# Mutating a minibinder against a 4'-phosphopantetheinyl transferase domain

The target is a Micrococcales protein containing a 4'-phosphopantetheinyl transferase N-terminal domain, and the sequence may represent just one domain. Its binding site is largely helical, mixing nonpolar side chains with several arginines, a histidine and an aspartate.

Target sequence: MTVEVWWSTLAAADHELTALLDDTERARLDSFDRPADRGRSLVGAALLRLAVAAHLGVGAAEVVLDRTCAECGRPHGAPRVLGAGDRRPGVSVAHSGVLVVVALDPHGPVGVDVQRASDLPDPGAVGDWVRREAAVKARTWTDLGGASPAALVTSDLRPPVGGYAAALTTVGERTVRHVDRTEGLRSARGR

Starting 63-residue binder: MKEFTDPEEAKKFIEENKLKLEAFGFKISLLDKDGKVVGEFIFNNDDDDEEEEDEILEEFGLL

Co-folded model of the target and the binder:
């Protein structure tokens, strides 16, 4: 069973990517004052849509996402893929500093986290931090989907840039396939 | 589409063509009145440093 881990960076942020987003995602971009924060949100949404699109065999803009927070009803919750029937993948998105990461698991719930070590009060704890965050994200997904938390497996990921830690949590063991999109998200065939 | 790394060249182009600005990450897109991207200003901020970001924003009047 294979989980995909897609990597990109803040440098991939581009006005053109806004065409991939839905209206909720575009409106969220307006809530950020800083270009870096808007860029992380933009790349995160675009990278997620590209990963799901590749999995479902559809266009990135055709992917339907629900970001409704189960606790407050606002659209800042964990993303869920809609309308895919039995092909619905588990997904998770994280970003920190210049890195953006998406995990896609066709087989069940998934959590991913990435963290720049220098942003923590104790940079030496960054590994434990990302393992805990990835596990929390996967557990939230399993609570909604009815899977047992006791089956969760957390593994370290190797980020493509130094100074970061990352971790992945899955239901049972997975083979990890890395997809490197750090050079950009523009379609080579559409350009 | 024109690509700029010199702020003074970009600002001249913006003023001459009355362009709007939209910034994401390390890129300021230069938009005409129809919303078409006609240029880009690109800067490096490999460390994601807010002070370096603020300097660029002040340069272009983006607060």
């Amino acid at each position: 069973m294979t989980v995909e881990v897609w990597w990109s960076t803040l440098a991939a942020a581009d006005h053109e990517l806004t065409a991939l987003l839905d209206d909720t995602e575009r409106a969220r971009l307006d809530s950020f004052d800083r270009p870096a924060d808007r860029g992380r949100s933009l790349v995160g949404a675009a990278l997620l849509r590209l990963a799901v699109a590749a999995h479902l065999g559809v266009g990135a803009a055709e992917v339907v996402l629900d970001r409704t927070c189960a606790e407050c009803g606002r659209p800042h919750g964990a993303p869920r893929v809609l309308g895919a029937g039995d092909r619905r993948p588990g997904v998770s998105v994280a970003h920190s500093g210049v890195l953006v990461v998406v995990a896609l698991d066709p087989h069940g719930p998934v959590g991913v986290d990435v963290q720049r070590a220098s942003d923590l009060p104790d940079p030496g704890a960054v590994g434990d931090w990302v393992r805990r965050e990835a596990a929390v994200k996967a557990r939230t997904w399993t609570d909604l989907g009815g899977a047992s938390p006791a089956a969760l497996v957390t593994s370290d990921l190797r980020p493509p840039v130094g100074g970061y830690a990352a971790a992945l949590t899955t239901v049972g063991e997975r083979t990890v396939r890395h997809v490197d999109r750090t050079e950009g998200l523009r379609s080579a065939r559409g350009r | 589409m024109k690509e700029f790394t010199d702020p003074e060249e970009a600002k001249k182009f913006i003023e001459e063509n009355k362009l709007k600005l939209e910034a994401f990450g390390f890129k300021i897109s230069l938009l005409d009145k129809d919303g078409k991207v006609v240029g880009e200003f690109i800067f490096n901020n490999d460390d994601d440093d807010e002070e370096e970001e603020d300097e660029i924003l002040e340069e272009f009047g983006l607060l």

All structures and outcomes here are model predictions, and experiments might show different effects. Each design is compared with the parent sequence, meaning the best one so far. Mutations always refer to the binder.

## E22W/K27I/D48L

The binder's Glu22, on strand 2, hydrogen-bonds to target His15. Lys27, on strand 3, pairs with target Asp14, and loop residue Asp48 forms salt bridges with target Arg40 and Arg116.

Predicted binding is weaker. Trp22 lies against target His15, Leu29 and Arg38, Ile27 grazes Ala13, and Leu48 meets Gly97 and Val98. Binder Phe24 shifts away from target Thr18 and Leu29. The new nonpolar contacts apparently fail to offset the losses.

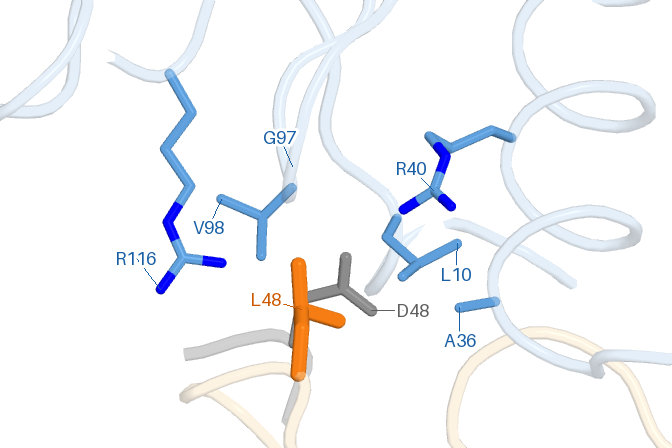
D48L is shown with the old side chain gray, the new one orange, and target residues, including Arg40, Gly97, Val98 and Arg116, blue. These views use one predicted model apiece and draw its polar contacts as dashes; the text follows the consensus of the predictions, so the two can differ.

## L57T

Leu57, on the binder's second helix, rests against target Pro35. This design is far inferior by the score, and no reliable complex emerges. Threonine is shorter, more polar and less suited to helices, so it probably covers the proline ring poorly.

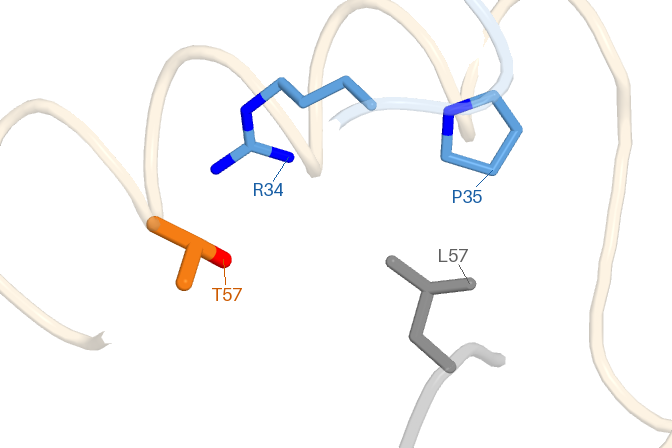
L57T is overlaid on the parent's pose beside target Arg34 and Pro35.

## E53R

On the same helix, Glu53 pairs with target Arg34, touches Pro35 and hydrogen-bonds to the Ala36 backbone.

The mutant underperforms badly in silico. Arg53 only brushes Ala36, and binder Asp47 loses its backbone hydrogen bond to target Arg116. Reversing the charge likely trades a well-placed acid for repulsion near Arg34.

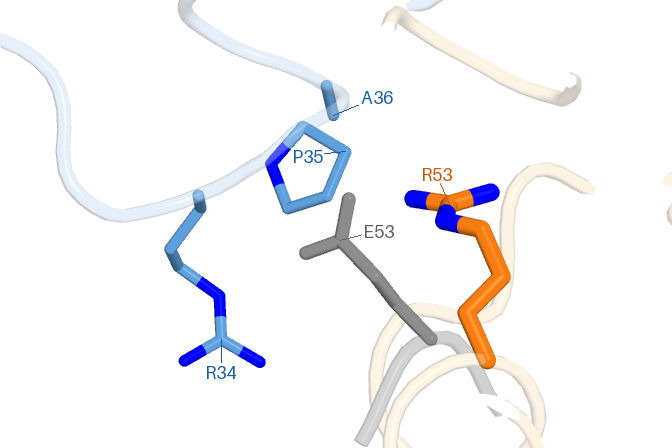
E53R is shown with target Arg34, Pro35 and Ala36.

## F26I/E50I

The binder's loop residue Phe26 covers target Leu10 and Ala11, while Glu50, on helix 2, lies along Arg34 and forms a salt bridge with it.

Predicted binding is much weaker, and the model cannot place the binder with confidence. An aromatic ring and a charge disappear together, so their effects cannot be separated.

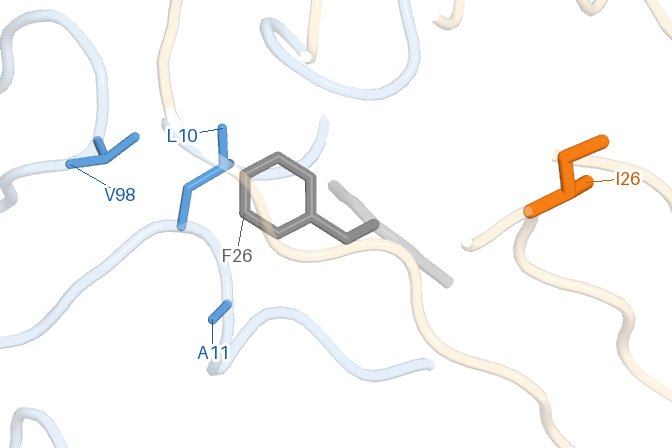
F26I is superimposed on the parent's pose near target Leu10, Ala11 and Val98.

## F24L/F26L/L57V

Phe24, on binder strand 2, nestles among target His15, Thr18, Leu29, Arg38 and Leu42. Phe26 contacts Leu10 and Ala11, and Leu57 contacts Pro35.

By the score, this design is greatly inferior, and its binding mode is uncertain. All three replacements are hydrophobic but smaller, suggesting that size and shape matter as well as hydrophobicity.

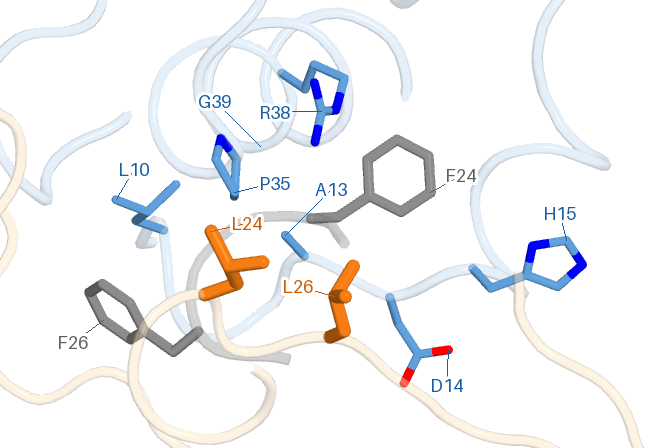
F24L/F26L is overlaid on the parent's pose, with target residues including Leu10, His15, Pro35 and Arg38.

## E40R

Binder Glu40, on strand 4, sits close to another negative charge, target Asp14.

This single mutation outperforms the parent sequence in silico. Binder Arg40 forms a salt bridge with Asp14, while Lys27 gives up its own bridge, packs against Asp14 and hydrogen-bonds to the target backbone at Ala11 and Ala13. Turning repulsion into attraction seems to outweigh the new arginine's proximity to target Arg186. E40R joins the parent sequence.

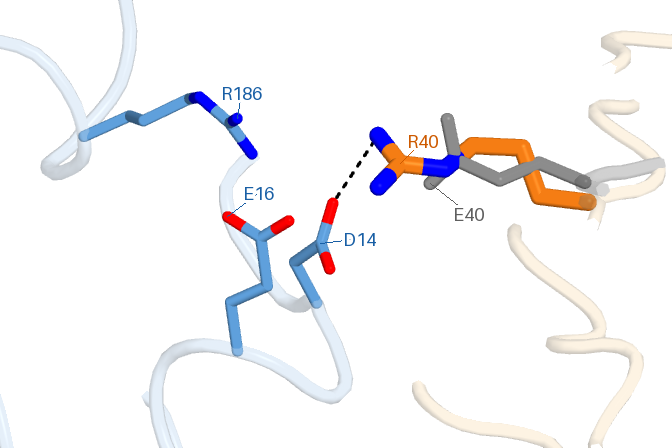
E40R is shown with target Asp14, Glu16 and Arg186.

## F24L/R40E/E50Q

Binder Phe24 occupies the pocket beside target His15, binder Arg40 pairs with Asp14, and Glu50 pairs with Arg34.

Predicted binding is far weaker, with no dependable pose. R40E undoes the previous gain, and leucine may underfill the pocket, as it appears in an earlier large loss too. The effect of Gln50 is unresolved.

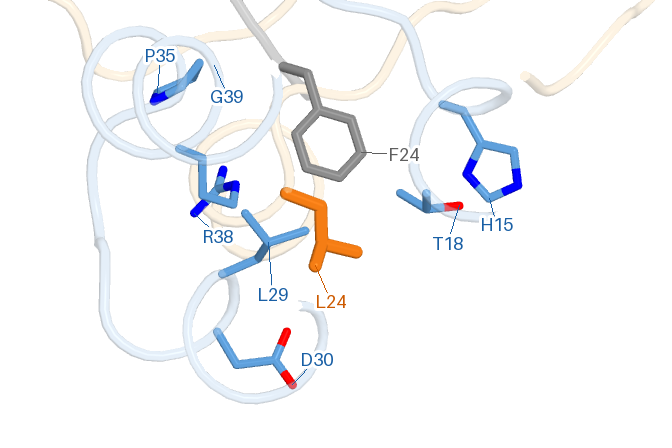
F24L is superimposed on the parent's pose among target residues including His15, Thr18, Leu29 and Arg38.

## E22T/E53V

Binder Glu22 hydrogen-bonds to target His15, and Glu53 engages Arg34, Pro35 and Ala36.

In silico, the pair underperforms by a wide margin. Thr22 still touches His15, but Val53 makes no lasting target contact, and binder Asp48 loses its bridge to target Arg40. Given the E53R result, removing Glu53 is the likelier cause.

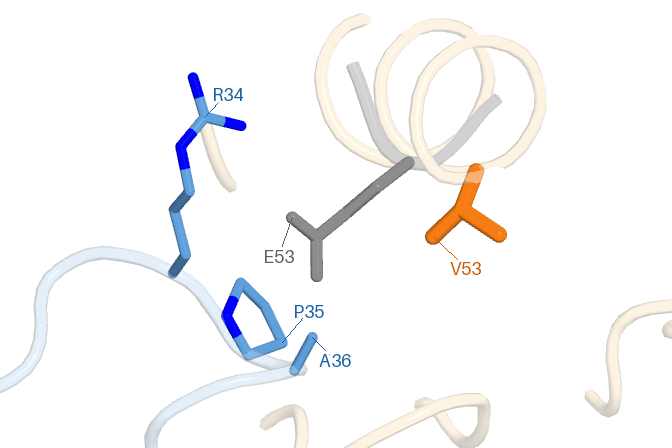
E53V is shown beside target Arg34, Pro35 and Ala36.

## F26I/K27A

Binder Phe26 lies over target Leu10 and Ala11. Lys27 touches Asp14 and hydrogen-bonds to the backbone of Ala11 and Ala13.

The design is inferior by the score. Ile26 keeps the same partners, and Ala27 touches Ala11 and Ala13 without the hydrogen bonds. Binder Phe24 again slips from target Thr18 and Leu29, so the smaller side chains may change how this region seats.

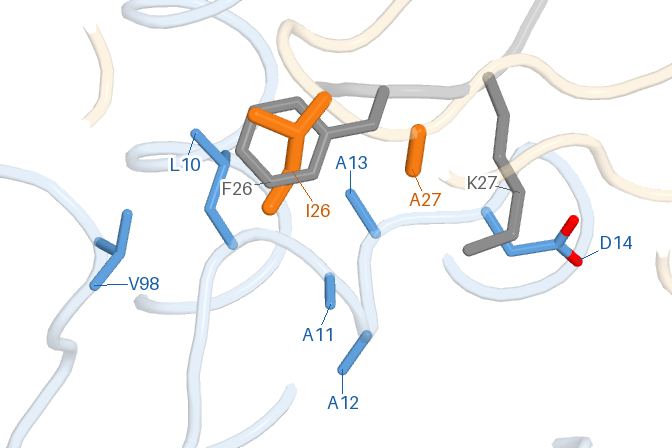
F26I/K27A is shown against the target stretch from Leu10 to Asp14.

## E22N/G25V/K27Y

Binder Glu22 bonds to target His15, and Lys27 to the Ala11 and Ala13 backbone. Between them, loop residue Gly25 makes a backbone-to-backbone hydrogen bond with Pro35.

Predicted binding is much weaker, and the binder's placement is unreliable. Valine may crowd the close backbone approach that glycine allows, though either other mutation could contribute.

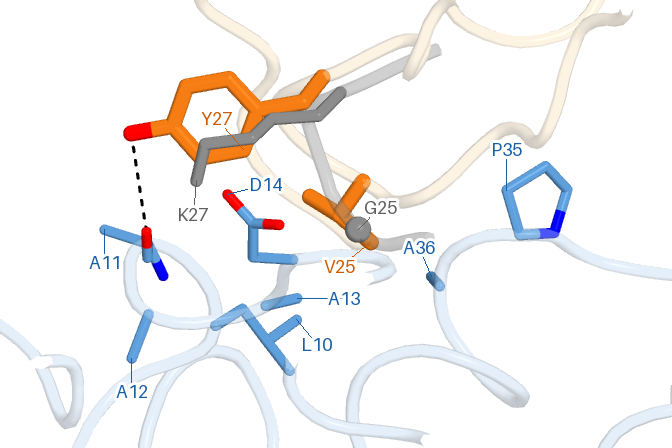
G25V/K27Y is shown with target residues including Ala11, Ala13, Asp14 and Pro35.

## A23P/D48Y/L63R

Ala23, on binder strand 2, touches target Pro35 and bonds through its backbone to Arg38. Asp48 pairs with target Arg40 and Arg116, while the terminal Leu63 has no consistent partner.

The score is essentially unchanged, and the parent sequence stays. Pro23 preserves both interactions, Tyr48 touches Ala36 and makes a backbone hydrogen bond to Arg116, and Arg63 approaches the like-charged Arg34. New salt bridges, from binder Glu22 to Arg38 and Asp47 to Arg116, may compensate for those lost.

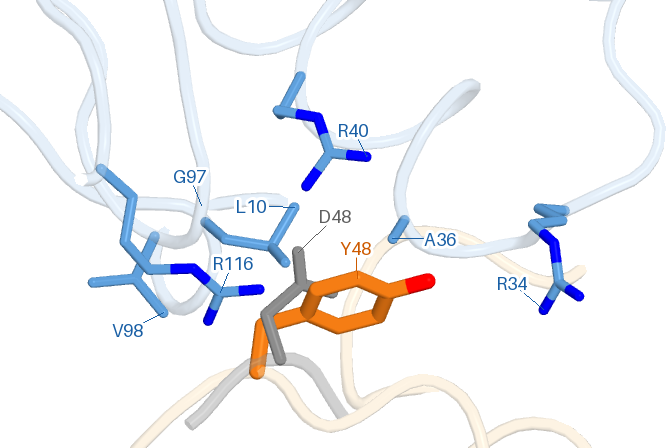
D48Y is shown with target residues including Ala36, Arg40 and Arg116.

## K18N/F24Y/E55K

Binder Lys18, in a loop, and Glu55, on helix 2, have no persistent target contacts. Phe24 fills the pocket lined by target His15, Thr18, Leu29, Arg38 and Leu42.

Predicted binding is stronger. Tyr24 keeps all these partners, and binder Ser29 now touches His15, while Asn18 and Lys55 make no regular contacts. Tyrosine's ring and hydroxyl plausibly suit this partly polar pocket, but no new hydrogen bond appears, and the contacts do not reveal which mutation helps. All three are carried forward.

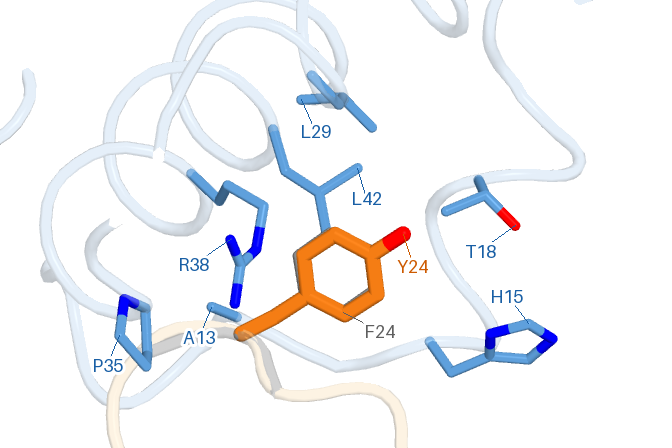
F24Y is shown among target residues including His15, Thr18, Leu29, Arg38 and Leu42.

## E22S/V37A

Both binder residues meet target His15, Glu22 through a hydrogen bond and the loop's Val37 through packing.

The design performs about equally in silico and is not adopted. Ser22 preserves the hydrogen bond. Ala37 loses contact, but binder Leu31 now reaches His15, perhaps making up for it. Neither original side chain seems indispensable.

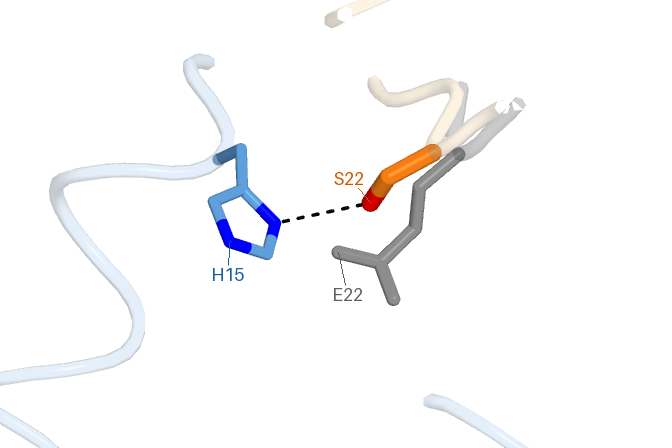
E22S is shown next to target His15.

## G25D/R40H/D48E

Binder Gly25 bonds to the target's Pro35 backbone, and binder Arg40 pairs with Asp14. Asp48 touches target Leu10 and Gly97 and bridges to target Arg40 and Arg116.

This combination is far inferior by the score and yields no trustworthy complex. A side chain at position 25 may again obstruct the backbone contact, and mostly neutral histidine is probably a poor substitute for arginine. Neither explanation is tested alone.

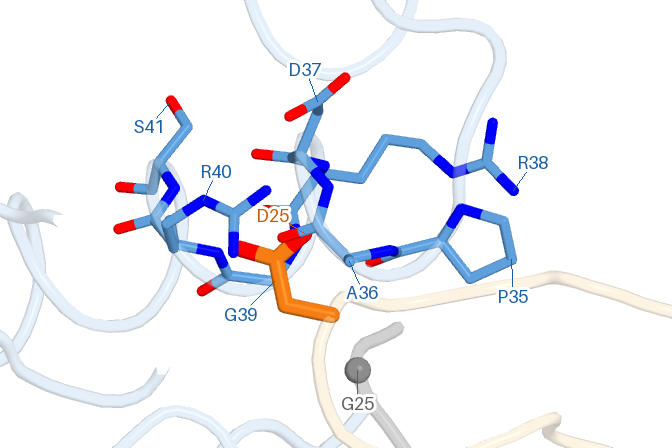
G25D is overlaid on the parent's pose beside target residues Pro35 through Ser41.

## I42T/E50K

Binder Ile42, on strand 4, has no stable target contact, whereas Glu50 packs and pairs with target Arg34.

The design outperforms the parent sequence in silico, and both mutations are kept. Thr42 also lacks target contacts, Lys50 only skims Arg34, and binder Glu53 gains packing against that arginine. With Glu53 and Asp54 already pairing with Arg34, a third acid may be unnecessary. Lysine might also ease repulsion within the acidic helix, but its effect cannot be separated from that of Thr42.

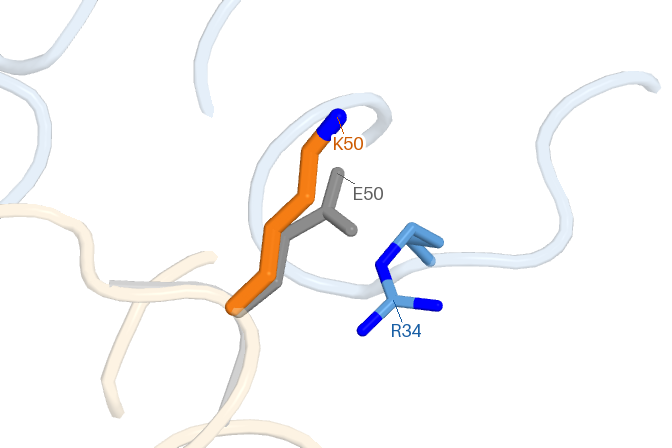
E50K is shown beside target Arg34.

## The resulting binder

The best design carries K18N/F24Y/E40R/I42T/E50K/E55K. It is far superior to the start by the score, and its interface is modelled with confidence.

Final sequence: MKEFTDPEEAKKFIEENNLKLEAYGFKISLLDKDGKVVGRFTFNNDDDDKEEEDKILEEFGLL

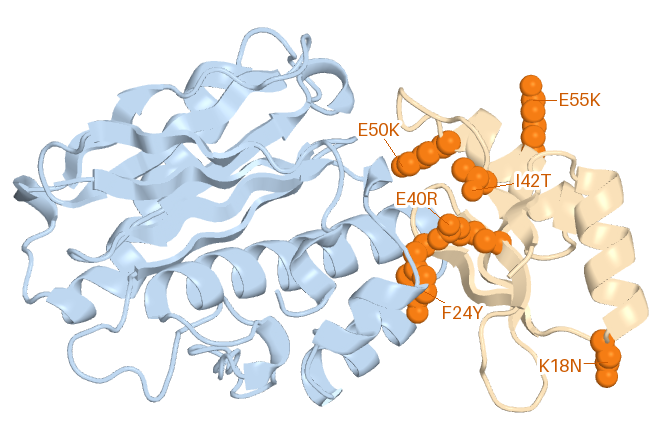
The final complex shows the target in pale blue, the binder in pale orange, and side chains that differ from the start as orange spheres.

## What the predictions favor

The clearest evidence comes from single mutations. The predictions favor arginine at binder position 40 opposite target Asp14, glutamate at 53 against Arg34 and the Ala36 backbone, and leucine at 57 over Pro35. They argue against an acid at 40, a charge reversal at 53 and a short polar residue at 57.

Combined mutations give less certain support to an aromatic ring at binder position 24, tyrosine in the best design, followed by Gly25 for the backbone bond to Pro35, Phe26 over Leu10 and Ala11, and Lys27 for backbone hydrogen bonds. Shrinking either ring, adding a side chain at 25 or replacing Lys27 accompanies weaker predicted binding each time.

The binder's Asp48 and Asp54 complement target arginines, although position 48 tolerates tyrosine in one combination and Asp54 is never varied. Positions 22, 23 and 37 allow some change, and position 50 need not be acidic. Overall, the predictions favor a filled aromatic pocket, close backbone contacts and well-placed charges, with no sign that simply swapping charged residues for hydrophobic ones helps.